# Designing a minibinder against RPC9

The target is RPC9, a subunit of DNA-directed RNA polymerase III from Teratosphaeriaceae, or possibly one domain of it.

Target sequence: MKILDAGTEPLSNVDVLRWIKAKREQHAAEDKDDRKANRKPTQRPQNFLDALEKHERVLESNAYPYTNNPDSYNNYKAMEELDNKIVDRIISPLNESYRGSGMTAEELEKTLGKEHEAKSLTETEHLMIYNHAPKAVEMLQPMIENVEERFTAEEQETLVEAIKETYRQSEK

Starting minibinder: SIARLLRRVAHFLEQVEDGYRPLTSEFSRFLQQLEVILEAARANGDSEEDIRAVEAAIEAVRAAKEAHERQ

The two are predicted to dock like this:
Amino acid sequence: MKILDAGTEPLSNVDVLRWIKAKREQHAAEDKDDRKANRKPTQRPQNFLDALEKHERVLESNAYPYTNNPDSYNNYKAMEELDNKIVDRIISPLNESYRGSGMTAEELEKTLGKEHEAKSLTETEHLMIYNHAPKAVEMLQPMIENVEERFTAEEQETLVEAIKETYRQSEK
Amino acid sequence: SIARLLRRVAHFLEQVEDGYRPLTSEFSRFLQQLEVILEAARANGDSEEDIRAVEAAIEAVRAAKEAHERQ
Repeated sequence: MKILDAGTEPLSNVDVLRWIKAKREQHAAEDKDDRKANRKPTQRPQNFLDALEKHERVLESNAYPYTNNPDSYNNYKAMEELDNKIVDRIISPLNESYRGSGMTAEELEKTLGKEHEAKSLTETEHLMIYNHAPKAVEMLQPMIENVEERFTAEEQETLVEAIKETYRQSEK
Repeated sequence: SIARLLRRVAHFLEQVEDGYRPLTSEFSRFLQQLEVILEAARANGDSEEDIRAVEAAIEAVRAAKEAHERQ
């Protein structure tokens, strides 16, 4: 059974949960209107309703960061906030290490271009982190492609702290 | 050469003008790279033409970032 057709863009876990709740509210409103008008209530397939309920229970699990951190997930700017921290805490110190190095502009363009590309999270990586907000360095590998090649061990620790500060504000 | 970076900046700004909605940090990444390169170009005595081109790119990215943040 097809519950969602998100078309061409991926949905976060909180987007799916929000859709499920809105759909249930829609059904409740339709049933209330039908009762007031003495119309037969809409019969909806039970296996569709069971699938919605099952997905809602999974998505409301305490294992997900938005369940215990609603303030971190009350808008969609958290990915931008995380990436700003990556720039401030990883990219900026990297750039400072090259100031006064004696390298030519051409050498710097090549070197920094590669470093910046390596440390740029993809949309998919941002979405994985948004959904799971890892609390430990070992959890980065399933979410960030080639993380050990792209980030030093120190940078990986910095990244986990930035993730916790961004997505787990209520978990101190 | 710095020409490749300048072409990447111009392409990025054209995409933003055409409706691409980047993270604000993408502007910051370009600005930080351009500023490090500008400093090196000045220290190494690169041509005034190259220095002015990098300075113009910095100003263009700053203006685009400010416009983006207002949206």

The 71-residue binder meets the target mainly through its second helix. At one end, binder L23, T24, S25 and R29 gather around the target's acidic E80 and D83. Further along, binder V36 and I37 rest against a patch including target A105, L108 and L112, and binder E39 pairs with target R99.

Every structure and binding effect here is a computational prediction, with no experiment behind it. Each mutant is compared with the parent sequence, the best design up to that point. Replacements are always in the binder.

## The central loop and the N-terminal end

Problem: L23, in the loop before the second helix, lies against target E80 and D83. What does L23->F do?

Solution: It is predicted to improve binding, and this mutant becomes the parent sequence. The ring keeps both contacts and adds target M79 and H126, probably filling space that leucine leaves open.

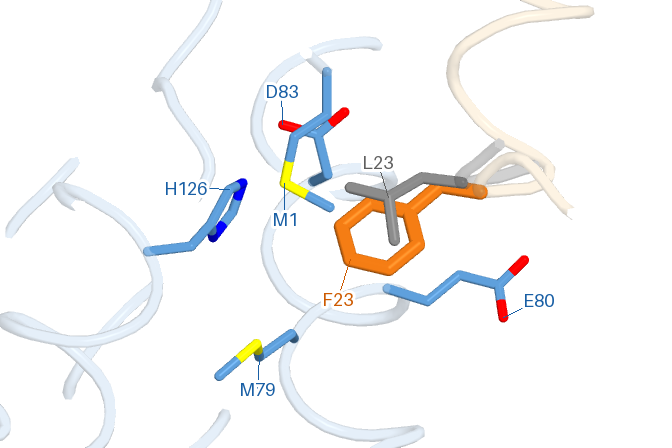
L23->F beside target M79, E80, D83 and H126, with the old side chain gray, the new one orange and target residues blue. Each close-up shows one of several predicted models, with close polar atoms joined by dashes; the text counts only contacts that most of the models share.

Problem: E26, in the second helix, has no lasting contact with the target. Does reversing its charge with E26->R matter?

Solution: The mutant underperforms in silico. Arginine finds no partner either, while binder R29 slips off target S120. Any effect is presumably indirect, and the contacts do not settle it.

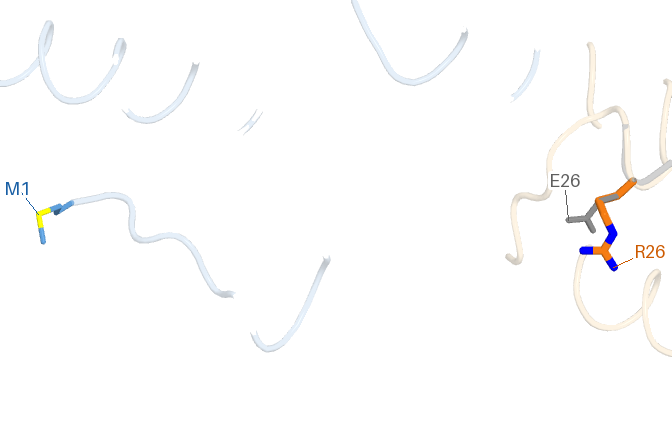
E26->R, shown with target M1.

Problem: L5, in the first helix, only grazes target E109. How does L5->Y fare?

Solution: It is predicted to impair binding severely. Tyrosine does lean on E109, but binder S1 loses its backbone hydrogen bond to that residue. The ring may crowd this corner or disturb the binder's own packing.

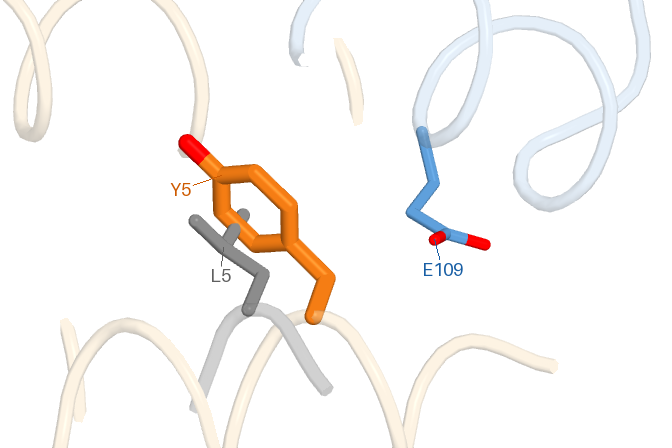
L5->Y beside target E109.

Problem: F23 touches target M79, E80, D83 and H126. What follows from adding a hydroxyl with F23->Y?

Solution: The mutant comes out behind in the prediction. Tyrosine keeps three partners but loses H126, suggesting that the site prefers a ring with a nonpolar tip.

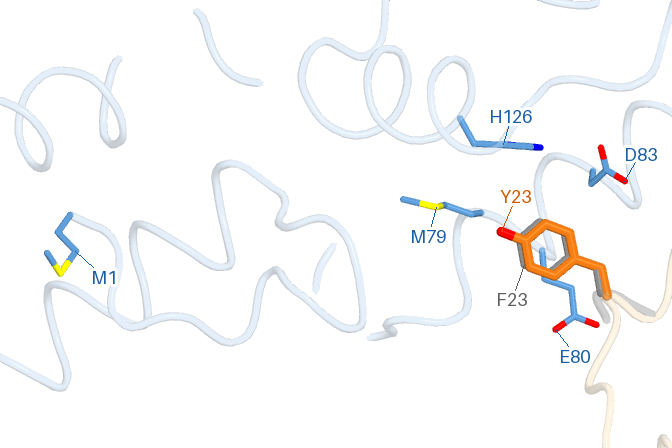
F23->Y among target M79, E80, D83 and H126.

Problem: And if the same phenylalanine, with its four partners, undergoes F23->P?

Solution: This mutant underperforms badly in silico. Only the contact with target E80 survives. Proline lacks the reach of phenylalanine and may also constrain the loop.

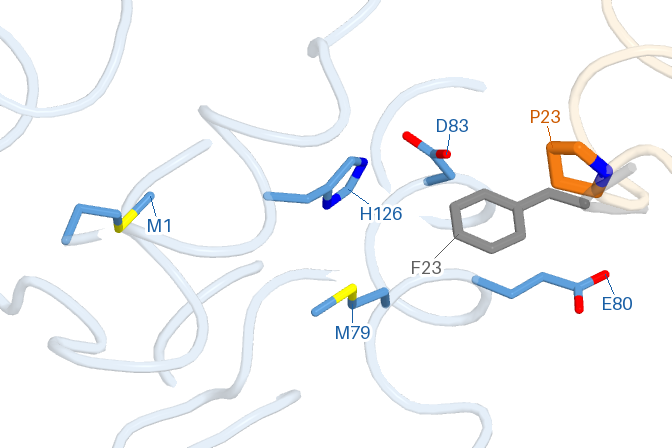
F23->P with target M79, E80, D83 and H126.

Problem: S1 hydrogen-bonds to target E109 through its backbone. What happens with S1->G?

Solution: Predicted binding is essentially unchanged, so the parent sequence stays. Glycine makes the same bond, which needs no side chain.

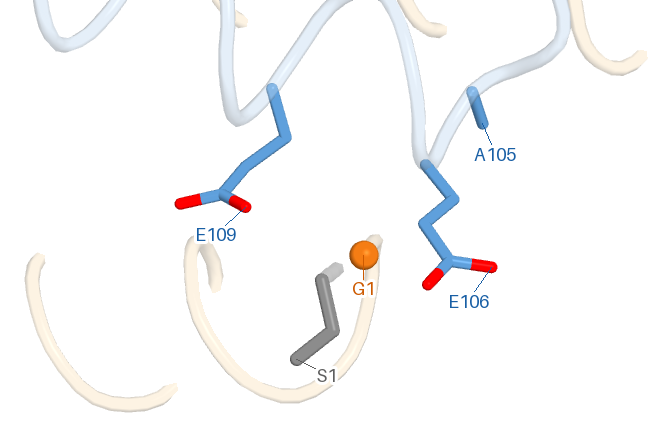
S1->G near target A105, E106 and E109.

Problem: Starting again from that serine and its bond to target E109, what about S1->Y?

Solution: It is predicted to impair binding. Tyrosine lies across target A105, E106 and E109, but the binder shifts and the backbone bond disappears. Binder I2 also leaves target A105, and binder N44 loses its bond to target M103. The added bulk seems to displace useful contacts.

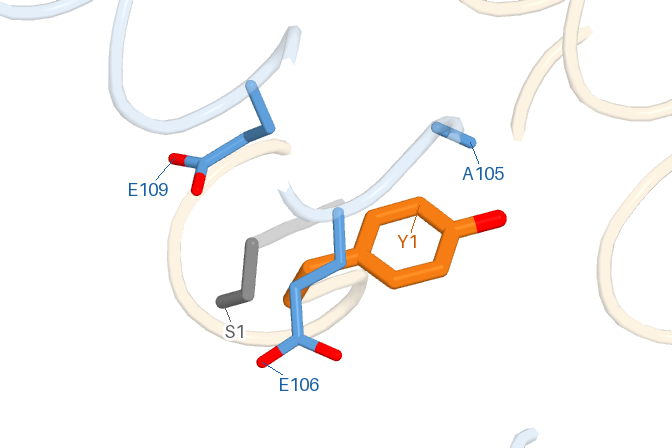
S1->Y near target A105, E106 and E109, with the old binder overlaid on the new pose.

## Along the second helix

Problem: In the parent sequence, Q33 rests against target H116. What is the effect of Q33->L?

Solution: The mutant outperforms in silico and becomes the parent sequence. Leucine settles against target L112 and G113, a nonpolar surface that plausibly suits it better than it suits an amide. Binder R8 also gains a salt bridge with target E117.

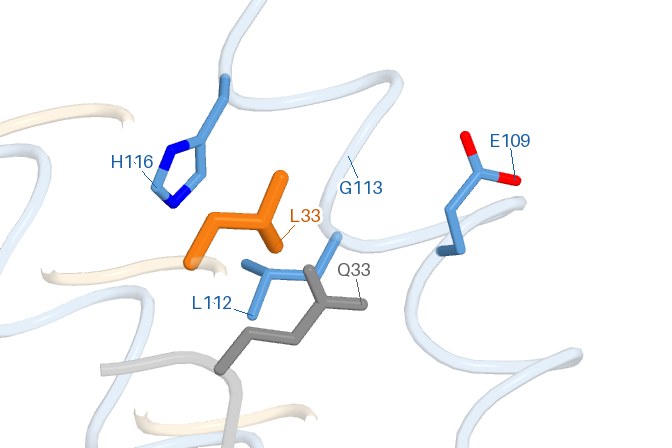
Q33->L with target E109, L112, G113 and H116.

Problem: R29 forms a salt bridge with target D83 and contacts V87, K119 and S120. L33 covers target L112 and G113, and A41 brushes target A105. How do R29->Q, L33->Q and A41->L fare together?

Solution: They come out behind in the prediction. Q29 turns to target V87, I91 and H116, giving up the salt bridge, while Q33 loses target G113 and L41 presses on target A105. The lost charge pair and the return to glutamine at 33 are both plausible costs, but their shares cannot be separated.

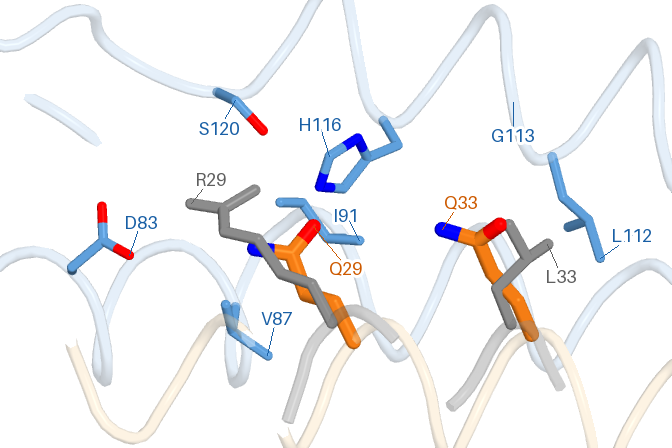
R29->Q and L33->Q with target D83, V87, I91, L112, G113 and H116.

Problem: E26 still has no regular partner on the target. What does the neutral replacement E26->Q do?

Solution: The prediction hardly moves. Glutamine just skims target S120, and binder R29 loses its packing there. Arginine at 26 caused that same loss, so it is unlikely to explain the arginine result alone.

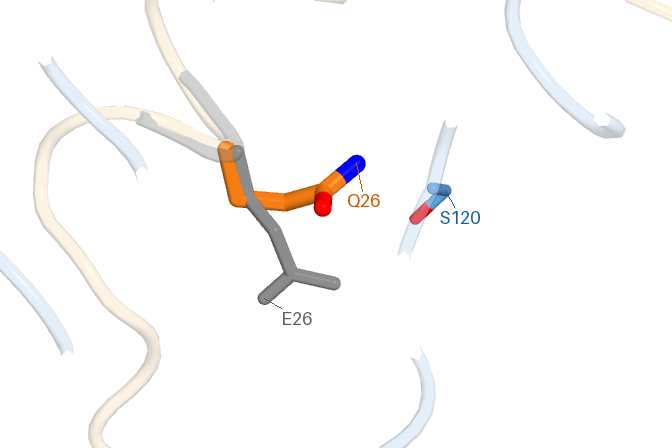
E26->Q near target S120.

Problem: T24 hydrogen-bonds to target E80 through both backbone and side chain. What comes of T24->L?

Solution: The mutant performs about like the parent sequence in silico and is not adopted. The pose shifts and only the backbone bond remains, so the hydroxyl appears dispensable.

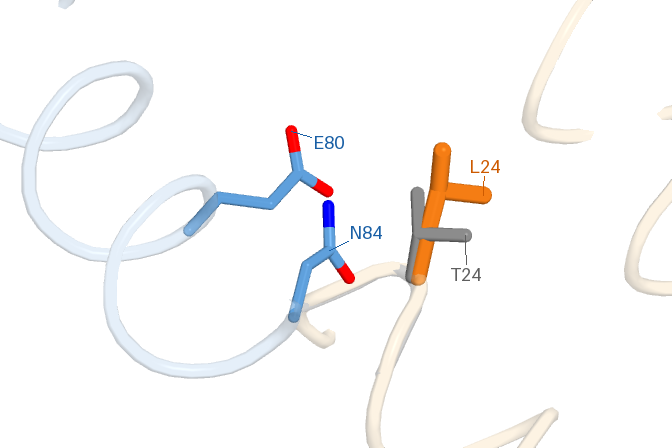
T24->L near target E80 and N84, with the old binder overlaid on the new pose.

Problem: N44 hydrogen-bonds to the backbone of target M103. How does N44->H compare?

Solution: The two are about level in the prediction, and asparagine stays. In a shifted pose, histidine bonds to the backbone of target G102 and touches M103 and T104, apparently an even trade.

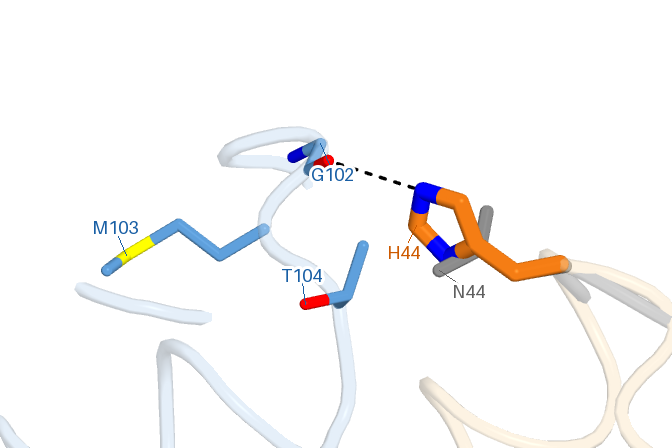
N44->H by target G102, M103 and T104, with the old binder overlaid on the new pose.

## The first helix, the loops and the acidic patch

Problem: I2 touches target A105, R8 pairs with target E117, and R21 in the central loop has no stable partner. What do I2->V, R8->K and R21->Q do together?

Solution: The trio is predicted to improve binding, and all three enter the parent sequence. V2 keeps A105, K8 keeps the salt bridge, and the backbone of Q21 bonds to target Y76 as the binder shifts. That shift may give a better fit, though no single replacement can take the credit.

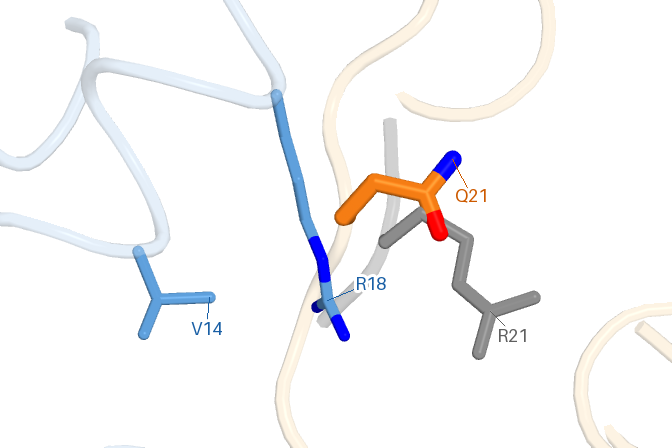
R21->Q, shown with target V14 and R18.

Problem: The backbone of S1 now bonds to target E106, L5 rests on target E109, and I37 contacts target A105 and E109. What is the result of S1->Y, L5->R and I37->V?

Solution: The mutant comes out far behind in the prediction. Y1 again spreads over target A105, E106 and E109, and R5 forms a salt bridge with E109. However, the pose moves, V37 and V2 both lose target A105, and L33 loses target G113. Tyrosine at 1 was unfavorable alone and may contribute, but the others could too.

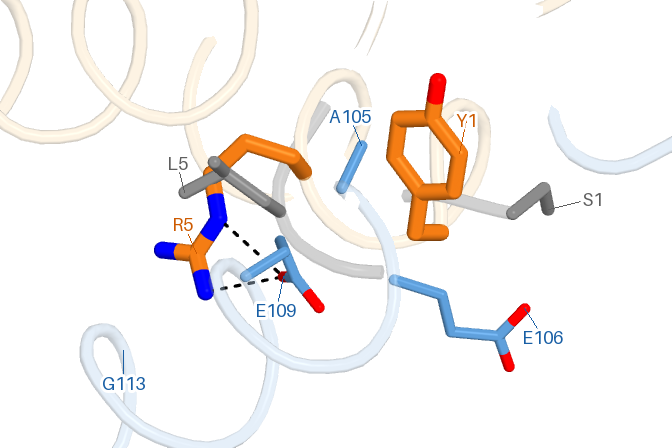
S1->Y and L5->R with target A105, E106, E109 and G113, the old binder overlaid on the new pose.

Problem: S25 nestles against target D83 and N84, hydrogen-bonding to both. What does S25->E do?

Solution: Binding is predicted to be greatly impaired. Glutamate brings its negative charge close to D83, both hydrogen bonds vanish and the binder shifts. Repulsion and extra length are the likely causes.

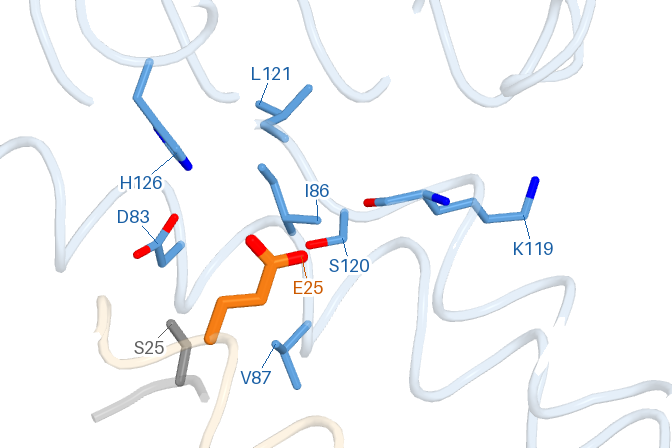
S25->E among target D83, I86, V87, K119 and S120.

Problem: D46, in the loop after the second helix, makes only glancing contact with target A105. Does D46->S matter?

Solution: It makes little difference in silico and is not carried forward. Although the pose shifts, serine is just as marginal to the interface as aspartate.

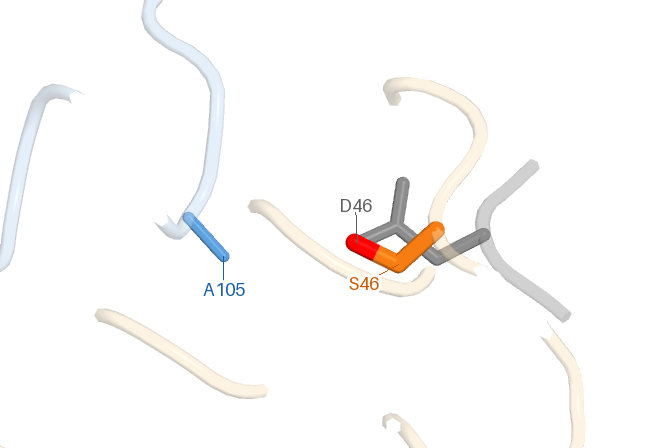
D46->S near target A105.

Problem: T24 bonds to target E80, S25 bonds to target D83 and N84, and A40 lightly touches target M103, T104, A105 and L108. How do T24->H, S25->K and A40->H fare?

Solution: The mutant underperforms by a wide margin in silico. H24 bonds to target D83, K25 moves to target S120 and L121, and H40 fills out against the A105 patch. Yet the original bonds at 24 and 25 are gone, F23 leaves target M79, and K8 swaps target E117 for E109. Three larger side chains probably force a poorer pose, with the blame unresolved.

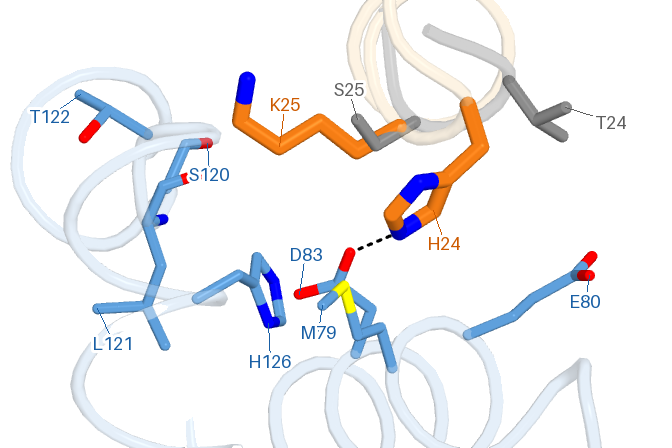
T24->H and S25->K with target M79, E80, D83, S120 and L121, the old binder overlaid on the new pose.

Problem: V36 sits against target N95, L108 and L112. What follows from V36->L?

Solution: Predicted binding stays much the same, and valine is retained. Leucine gains target R99 but loses L112, and binder L33 slides off target G113 in the shifted pose. The gains and losses seem to cancel.

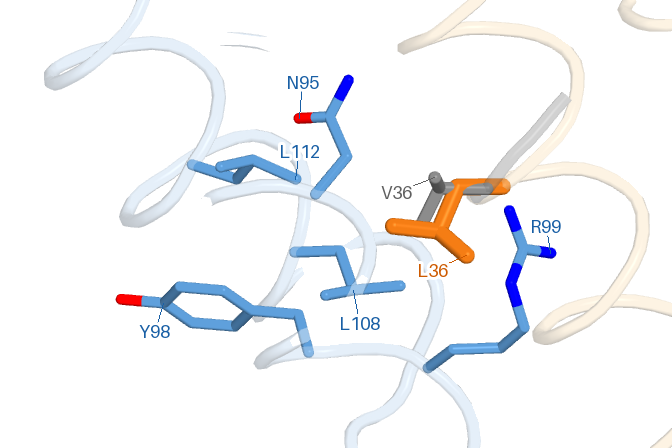
V36->L among target N95, R99, L108 and L112.

## What this target wants from a binder

The best design carries I2->V, R8->K, R21->Q, L23->F and Q33->L. It comes out far ahead of the start in the prediction, with a confidently modelled interface.

Final sequence: SVARLLRKVAHFLEQVEDGYQPFTSEFSRFLQLLEVILEAARANGDSEEDIRAVEAAIEAVRAAKEAHERQ

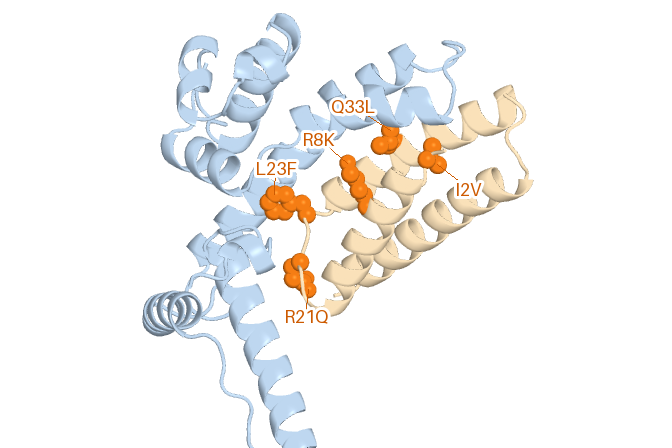
The final complex, with the target pale blue, the binder pale orange and side chains that differ from the start as orange spheres.

Around target E80 and D83, the predictions favor phenylalanine at binder position 23, reaching target M79 and H126, and a small hydrogen-bonding serine at 25. Arginine at 29 supplies a salt bridge to target D83, though it was never replaced alone.

Along the second helix, they favor leucine at 33 against target L112 and G113, with aliphatic residues at 36 and 37 continuing the packing. The best design also pairs binder K8 with target E117 and binder E39 with target R99. Positions 24, 44 and 46 each tolerate an alternative.

The predictions argue against tyrosine at 1, 5 or 23, proline at 23, arginine at 26 and long charged side chains at 25, especially an acid beside target D83. A larger side chain seems to help where it extends an existing fit, and to hurt where its new contacts displace those already in place.